# Designing a minibinder against a CAP-Gly domain-containing protein

The target was a CAP-Gly domain-containing protein from Protostomia.

Target sequence: MSGQGSKAGTLKYRGTTEFAPGDWCGVELDEPVGKNDGSVEGVRYFKCEPKFGLFAPAHKLSKSPSSRRPSTMSDPPAAWICP

Starting binder sequence: SPEAAARELLDRYDVSQLQAAFSDSDLERLERLAERDPERARRIFERRLRRLIRRTKSPRVRRRQRRFLREVRRVSIRVVIRLIREELAEVVVN

Backbone model:
Amino acid sequence: MSGQGSKAGTLKYRGTTEFAPGDWCGVELDEPVGKNDGSVEGVRYFKCEPKFGLFAPAHKLSKSPSSRRPSTMSDPPAAWICP
Amino acid sequence: SPEAAARELLDRYDVSQLQAAFSDSDLERLERLAERDPERARRIFERRLRRLIRRTKSPRVRRRQRRFLREVRRVSIRVVIRLIREELAEVVVN
């Protein structure tokens, strides 16, 4: 068992979710080592093959250092943020 | 087996949501505690999960979280924490 295993994939969703508080990212993994197909508890966030989808809090994601990353422009829709 | 029982449980639930209740270091400390004092590790795990449930707005999700809380009592806390850590590995995006 590795204490530093990592999973690689492509960001497919950024925002809030119904399954937990906080800011989340949905990732389509390169291998079937995830938990879902882009949906959780009947709510669709993105679409991928089963076991390729995984959600993580936005602050836990790492970007590949080998690619120049543009600034992320994703924000939650304003209608859901307003108090 | 204890491992098989815990894996079956974790297949029925998306444990990604537990990251709202536990950081990676929280789980690491809890796994180490479970080696020495599994009852205390279980009490801490369940307390943090109950706090997550109170913060979850969807009634459907809350019901499944409560079901997970009941079912996790039937498996070894040492094994289930180890397996959760394996499933919540660091994610790298392109």

All structures and binding outcomes described here were predicted by computation, and none was measured in an experiment.

## 1. Positions 10, 20 and 93

Changing binder Leu10 to Lys, Ala20 to Glu and Val93 to Gln made predicted affinity fall sharply, and the mutant could not be placed reliably on the target. Val93 had rested against target Val27 and Lys63 while its backbone paired with Ser62 and Ser64. A polar glutamine may suit that partly hydrophobic site poorly, although the new charges near target Lys35 and Trp24 could also have been responsible.

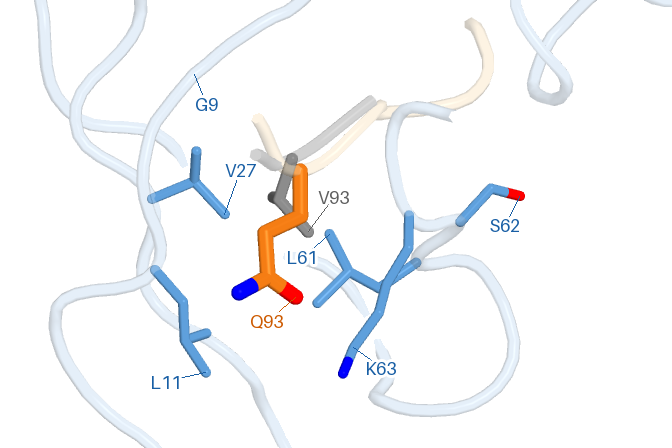
Val93 to Gln, with the old side chain in gray, the new one in orange, and target residues including Val27, Leu61 and Lys63 in blue. The close-ups each come from a single predicted structure, whose polar contacts are dashed; the text counts only contacts that most of the models share.

## 2. Positions 10, 52 and 82

The mutant combining Leu10 to Glu, Leu52 to Asp and Arg82 to Tyr was predicted to bind far worse. Leu10 had hydrogen-bonded to target Lys35 through its backbone, Leu52 had lain against target Pro21, and Arg82 had only grazed target Met1. Aspartate is a poor partner for a proline ring, but without a dependable model of the complex the cause remained open.

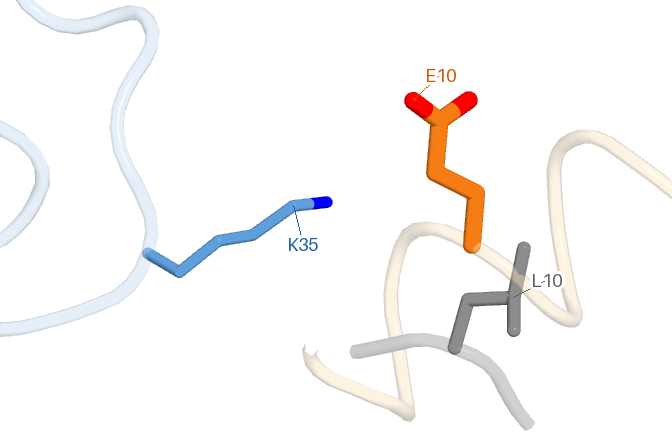
Leu10 to Glu, shown with target Lys35.

## 3. Positions 24 and 89

With Asp24 to Tyr and Ala89 to Thr, the modelled interaction became much weaker and its geometry uncertain. Asp24 had formed a salt bridge with target Lys60, which a neutral tyrosine cannot reproduce. Ala89 had made only marginal contact with target Gly5 and Ser6, though a branched threonine might also have disturbed the binder's loop.

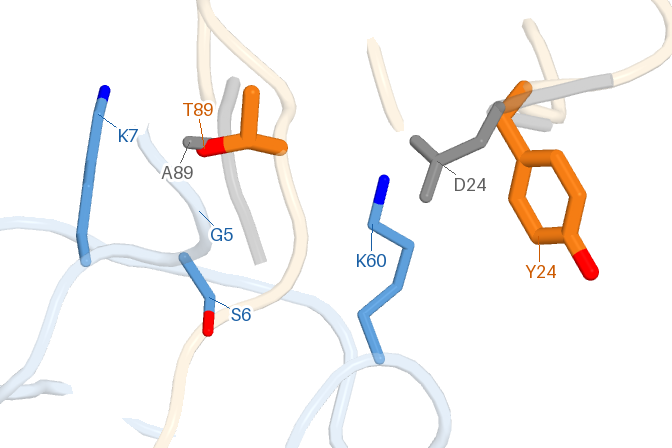
Ala89 to Thr and Asp24 to Tyr, with target Gly5, Ser6, Lys7 and Lys60.

## 4. Positions 92 and 94

Val92 to Arg and Asn94 to Gln left predicted affinity about the same, and the starting design remained the incumbent. Both positions kept their backbone hydrogen bonds, 92 with target Lys7 and Gly9, and 94 with Gly9. Arg92 exchanged valine's contact with target Ser64 for one with Ala8 and a hydrogen bond to Ser6. The tolerance probably arose because these positions bound mainly through the backbone.

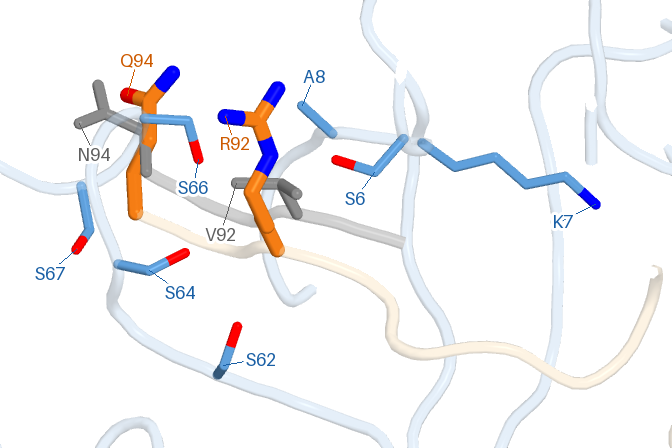
Val92 to Arg and Asn94 to Gln, with target Ser6, Lys7, Ala8 and Ser64.

## 5. Positions 10, 64 and 88

A mutant carrying Leu10 to Tyr, Arg64 to His and Leu88 to Val underperformed in silico, yielding no trustworthy bound structure. Histidine, being mostly neutral, would be unlikely to keep Arg64's salt bridge with target Glu41. Leu88 had scarcely reached target Lys60, so any harm from valine may have come from its poorer fit to a helix. Neither effect could be separated from that of Tyr10.

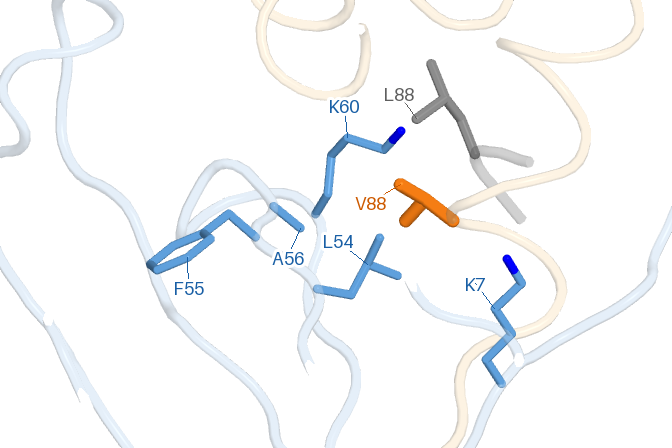
Leu88 to Val, overlaid on the earlier design's pose, with target Lys7, Leu54 and Lys60.

## 6. Positions 14, 89 and 90

Together, Asp14 to Gly, Ala89 to Arg and Glu90 to Gln were expected to reduce affinity greatly. No clear binding mode emerged. Asp14 had touched target Lys35 and hydrogen-bonded to Asn36, while Glu90 had bonded to target Gly5, Lys7 and Ser62. Removing two acids and adding an arginine plausibly made the binder a poorer match for this lysine-rich surface.

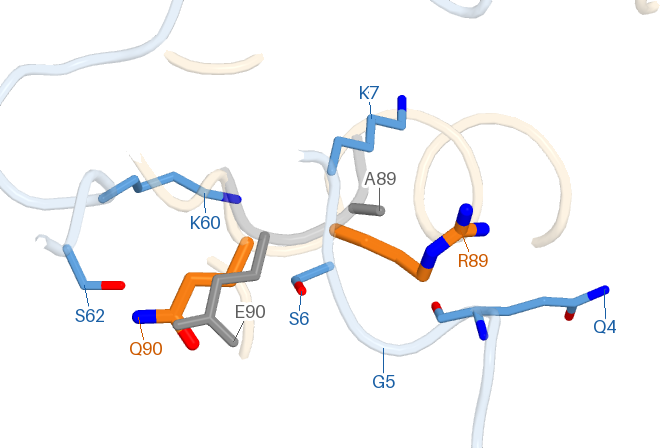
Glu90 to Gln and Ala89 to Arg, with target Gly5, Lys7, Lys60 and Ser62.

## 7. Positions 14, 31 and 87

Predicted affinity dropped steeply with Asp14 to Ser, Glu31 to Met and Glu87 to Tyr, and the binder's placement became doubtful. Glu31 had made no lasting target contact, whereas Asp14 and Glu87 had both engaged target Lys35, the latter through a salt bridge. Losing both carboxylates around that lysine was the likeliest explanation.

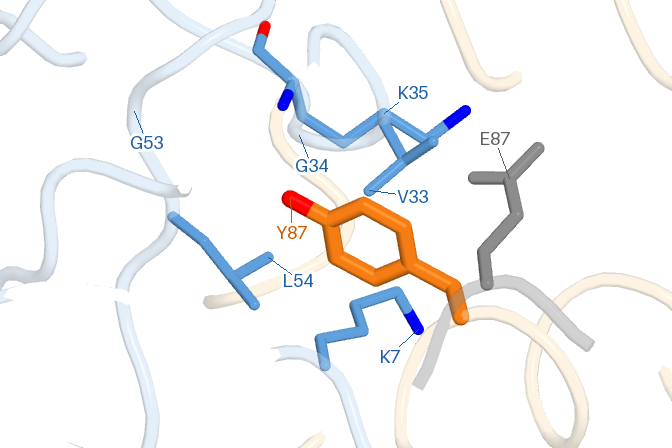
Glu87 to Tyr, with target Lys7, Lys35 and Leu54.

## 8. Position 91

The single substitution Val91 to Ile was expected to enhance affinity, and this mutant became the incumbent. Like valine, isoleucine sat against target Val27 and Leu61 and paired with the backbone of Ser62, but it added a backbone hydrogen bond with target Lys60. Its extra carbon probably filled the hydrophobic site better while preserving the β-branching that favors a strand. The gain came despite lost hydrogen bonds from binder Asp14 to target Asn36 and from binder Gln19 to target Lys60.

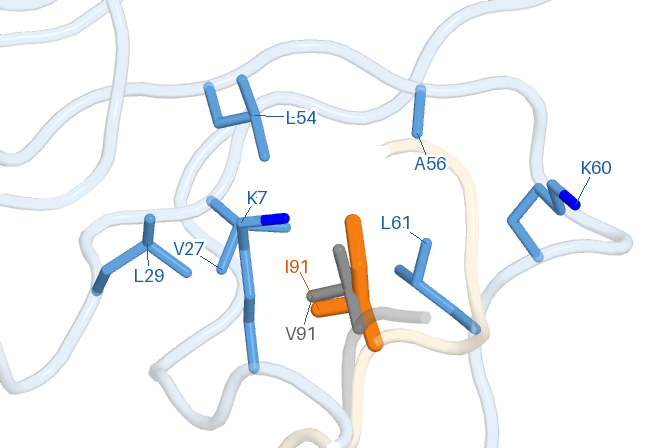
Val91 to Ile, with target Val27, Leu54, Lys60 and Leu61.

## 9. Positions 13 and 14

Tyr13 to Met and Asp14 to Glu weakened the modelled interaction relative to the new incumbent. Position 13 lost its backbone hydrogen bond to target Lys35, and the longer Glu14 left that lysine for target Phe19, Val40 and Asn36. Placing a charge beside hydrophobic side chains may have been costly. New contacts elsewhere, including a salt bridge from binder Asp11 to target Lys35, did not compensate.

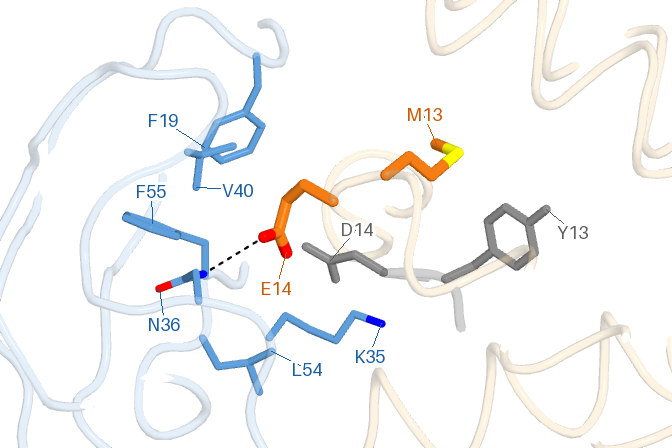
Asp14 to Glu and Tyr13 to Met, with target Phe19, Lys35, Asn36 and Val40.

## 10. Positions 10 and 91

The mutant with Leu10 to Trp and Ile91 to Trp was predicted to bind much worse and had no well-defined position on the target. The site at target Val27 and Leu61 had accepted valine and isoleucine, and an indole ring was probably too large for it. Trp10 may have contributed as well.

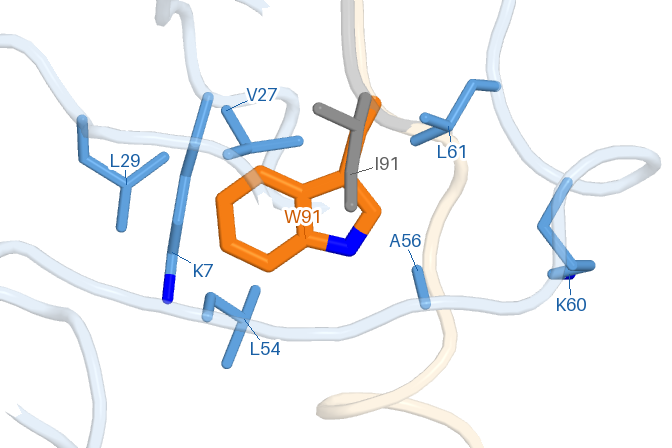
Ile91 to Trp, with target Val27, Leu29, Leu54 and Leu61.

## 11. Position 88

Leu88 to Gly alone lowered predicted affinity. The position kept its backbone hydrogen bond to target Lys60, but binder Tyr13 lost its bond to target Lys35 and binder Gln19 no longer leaned on Lys60, while binder Ala20 gained contact with target Trp24. Flexible glycine may have loosened the helix leading into the binder's terminal strand.

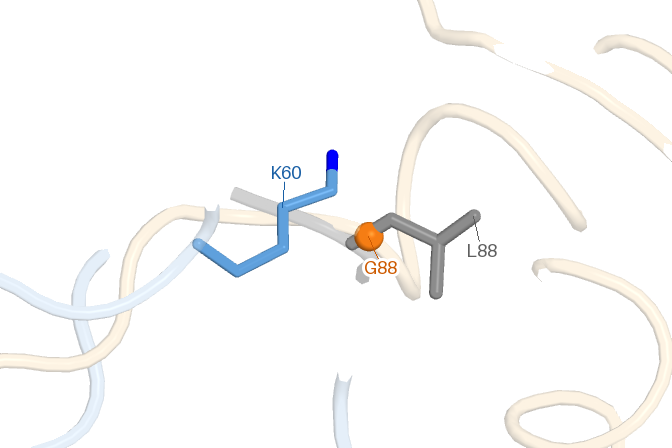
Leu88 to Gly, shown with target Lys60.

## 12. Positions 11, 14 and 87

With Asp11 to Lys, Asp14 to Asn and Glu87 to Lys, the mutant underperformed in silico by a wide margin. All three acids had lain near target Lys35, with Glu87 forming a salt bridge. The new complex was too uncertain to interpret, but replacing attraction with repulsion would account for the result.

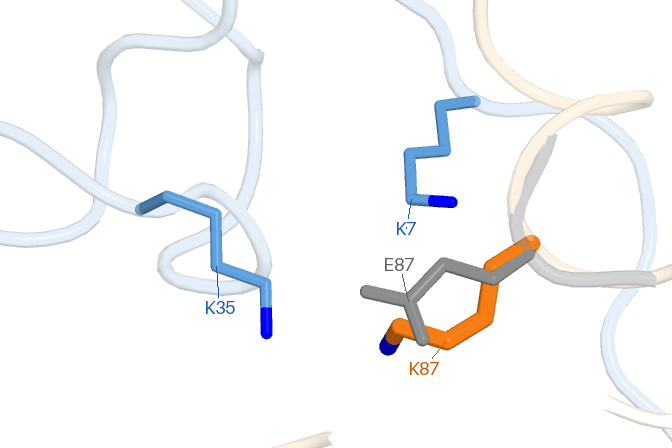
Glu87 to Lys, overlaid on the earlier design's pose, with target Lys7 and Lys35.

## 13. Positions 64 and 90

Predicted affinity rose sharply with Arg64 to Ala and Glu90 to Pro, and both were carried forward. Arg64 had by then only brushed target Glu41, whereas alanine settled against it. Pro90 gave up a hydrogen bond to target Ser62 but kept the backbone bond with Lys7, and its ring may have stiffened the loop before the strand.

Elsewhere, binder Asp11, Asp14 and Ser16 gained contacts with target Lys51, Asn36 and Phe55, respectively, while backbone bonds to target Lys35 and Lys60 were lost. Neither substitution could be credited alone.

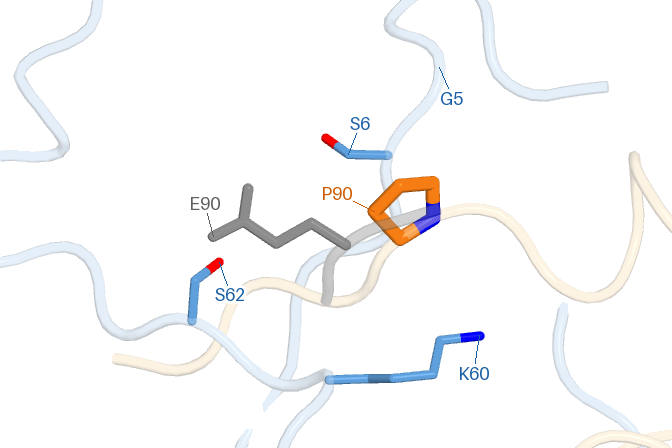
Glu90 to Pro, with target Gly5, Ser6, Lys60 and Ser62.

## 14. Positions 17 and 56

Gln17 to Lys and Thr56 to Leu were expected to reduce affinity. Lys17 stayed against target Phe19 but lost glutamine's contact with Val40, while Leu56 newly reached target Ala20. Binder Ala64 and Ala89 also drew away from target Glu41 and Lys7. A charge at the hydrophobic Phe19 patch may have been unfavorable, although Leu56 could equally have shifted the fit.

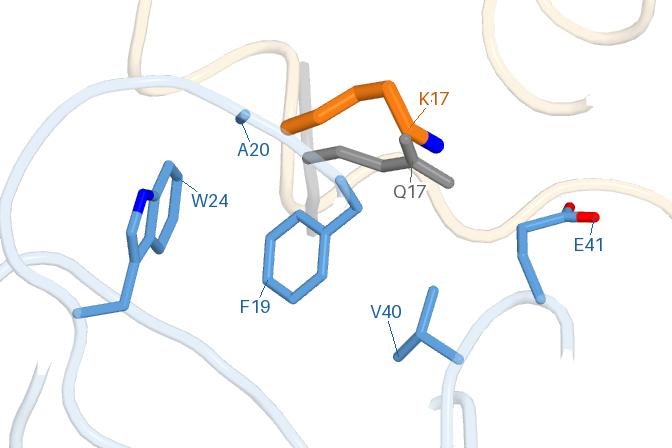
Gln17 to Lys, with target Phe19, Trp24 and Val40.

## 15. Position 87

Glu87 to Arg made the modelled interaction far weaker, leaving no credible bound arrangement. Glutamate had lain along target Lys35 and formed a salt bridge with it, while its backbone bonded to target Lys7. This lone substitution showed that the position mattered in itself, most likely because the two lysines repelled a positive side chain.

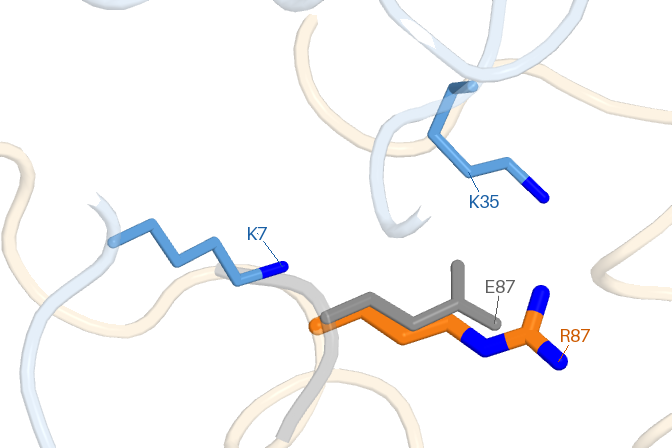
Glu87 to Arg, shown with target Lys7 and Lys35.

## 16. Positions 87 and 92

The combination of Glu87 to Met and Val92 to Ile was predicted to bind worse. Methionine still touched target Lys35 but lost the salt bridge and the backbone bond to target Lys7. Ile92 kept its strand pairing while its side chain moved from target Ser64 to Ser6. The penalty was milder than with Arg87, consistent with losing an attraction without adding a repulsion.

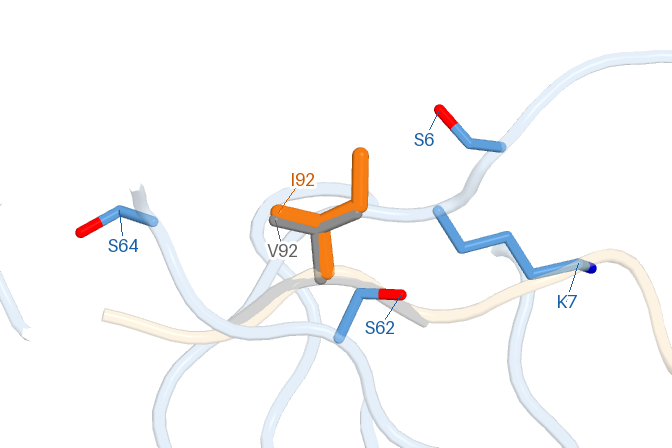
Val92 to Ile, with target Ser6, Lys7, Ser62 and Ser64.

## 17. Positions 17, 65 and 92

The mutant bearing Gln17 to Pro, Gln65 to His and Val92 to Ile outperformed the incumbent in silico and replaced it. Pro17 kept contact with target Phe19 and lost Val40, as Lys17 had, but offered a nonpolar ring that suits an aromatic neighbor and is often tolerated in a helix's first turn. His65 lost glutamine's faint contact with target Phe19. Ile92 now reached both target Ser6 and Ser64, and binder Tyr13 regained its bond to target Lys35. The credit could not be divided, but the result suggested that Met87 had caused the previous mutant's decline.

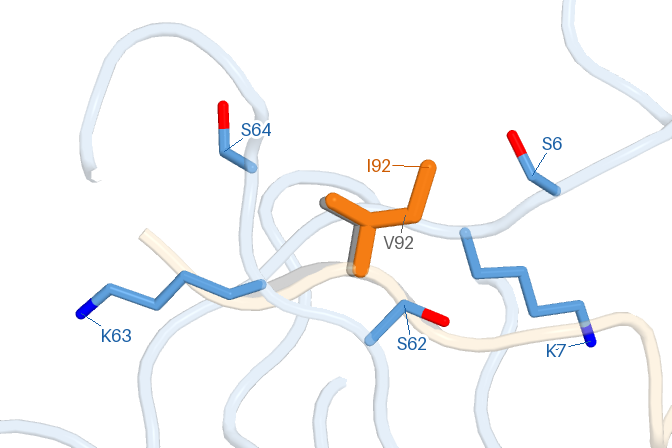
Val92 to Ile, with target Ser6, Lys7, Lys63 and Ser64.

## The final design and what the predictions favored

Mutant 17 was the best overall and was predicted to bind far better than the starting design. It carried Gln17 to Pro, Arg64 to Ala, Gln65 to His, Glu90 to Pro, Val91 to Ile and Val92 to Ile.

Final binder sequence: SPEAAARELLDRYDVSPLQAAFSDSDLERLERLAERDPERARRIFERRLRRLIRRTKSPRVRRAHRRFLREVRRVSIRVVIRLIREELAPIIVN

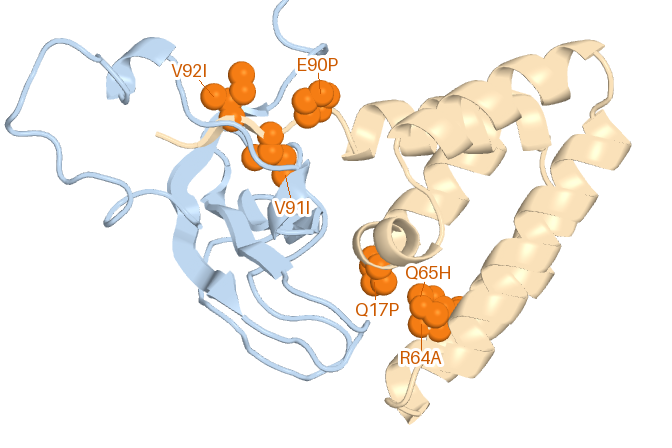
The final complex, with the target in pale blue, the binder in pale orange and the side chains that differ from the start as orange spheres.

The predictions favored a binder whose residues 90 to 94 paired with the target backbone at Lys7 and Gly9 on one side and Ser62 and Ser64 on the other. Compact, branched hydrophobic residues at 91 and 93 covered target Val27, with isoleucine preferred to valine at 91, while 92 and 94 were more permissive. Glutamate was favored at 87, opposite target Lys35. The best design also kept Asp14 beside target Lys35 and Asn36, Asp24 opposite target Lys60, and Ser16 and Gln19 bonded to the backbone of target Phe55. Pro90 and Ala64 were favored as a pair, and Pro17, against target Phe19, as part of a group.

The clearest things to avoid were a positive charge at 87 and glycine at 88. Combined substitutions also argued, less directly, against a bulky aromatic at 91, a polar residue at 93, and removing the acids that faced target Lys35 and Lys60.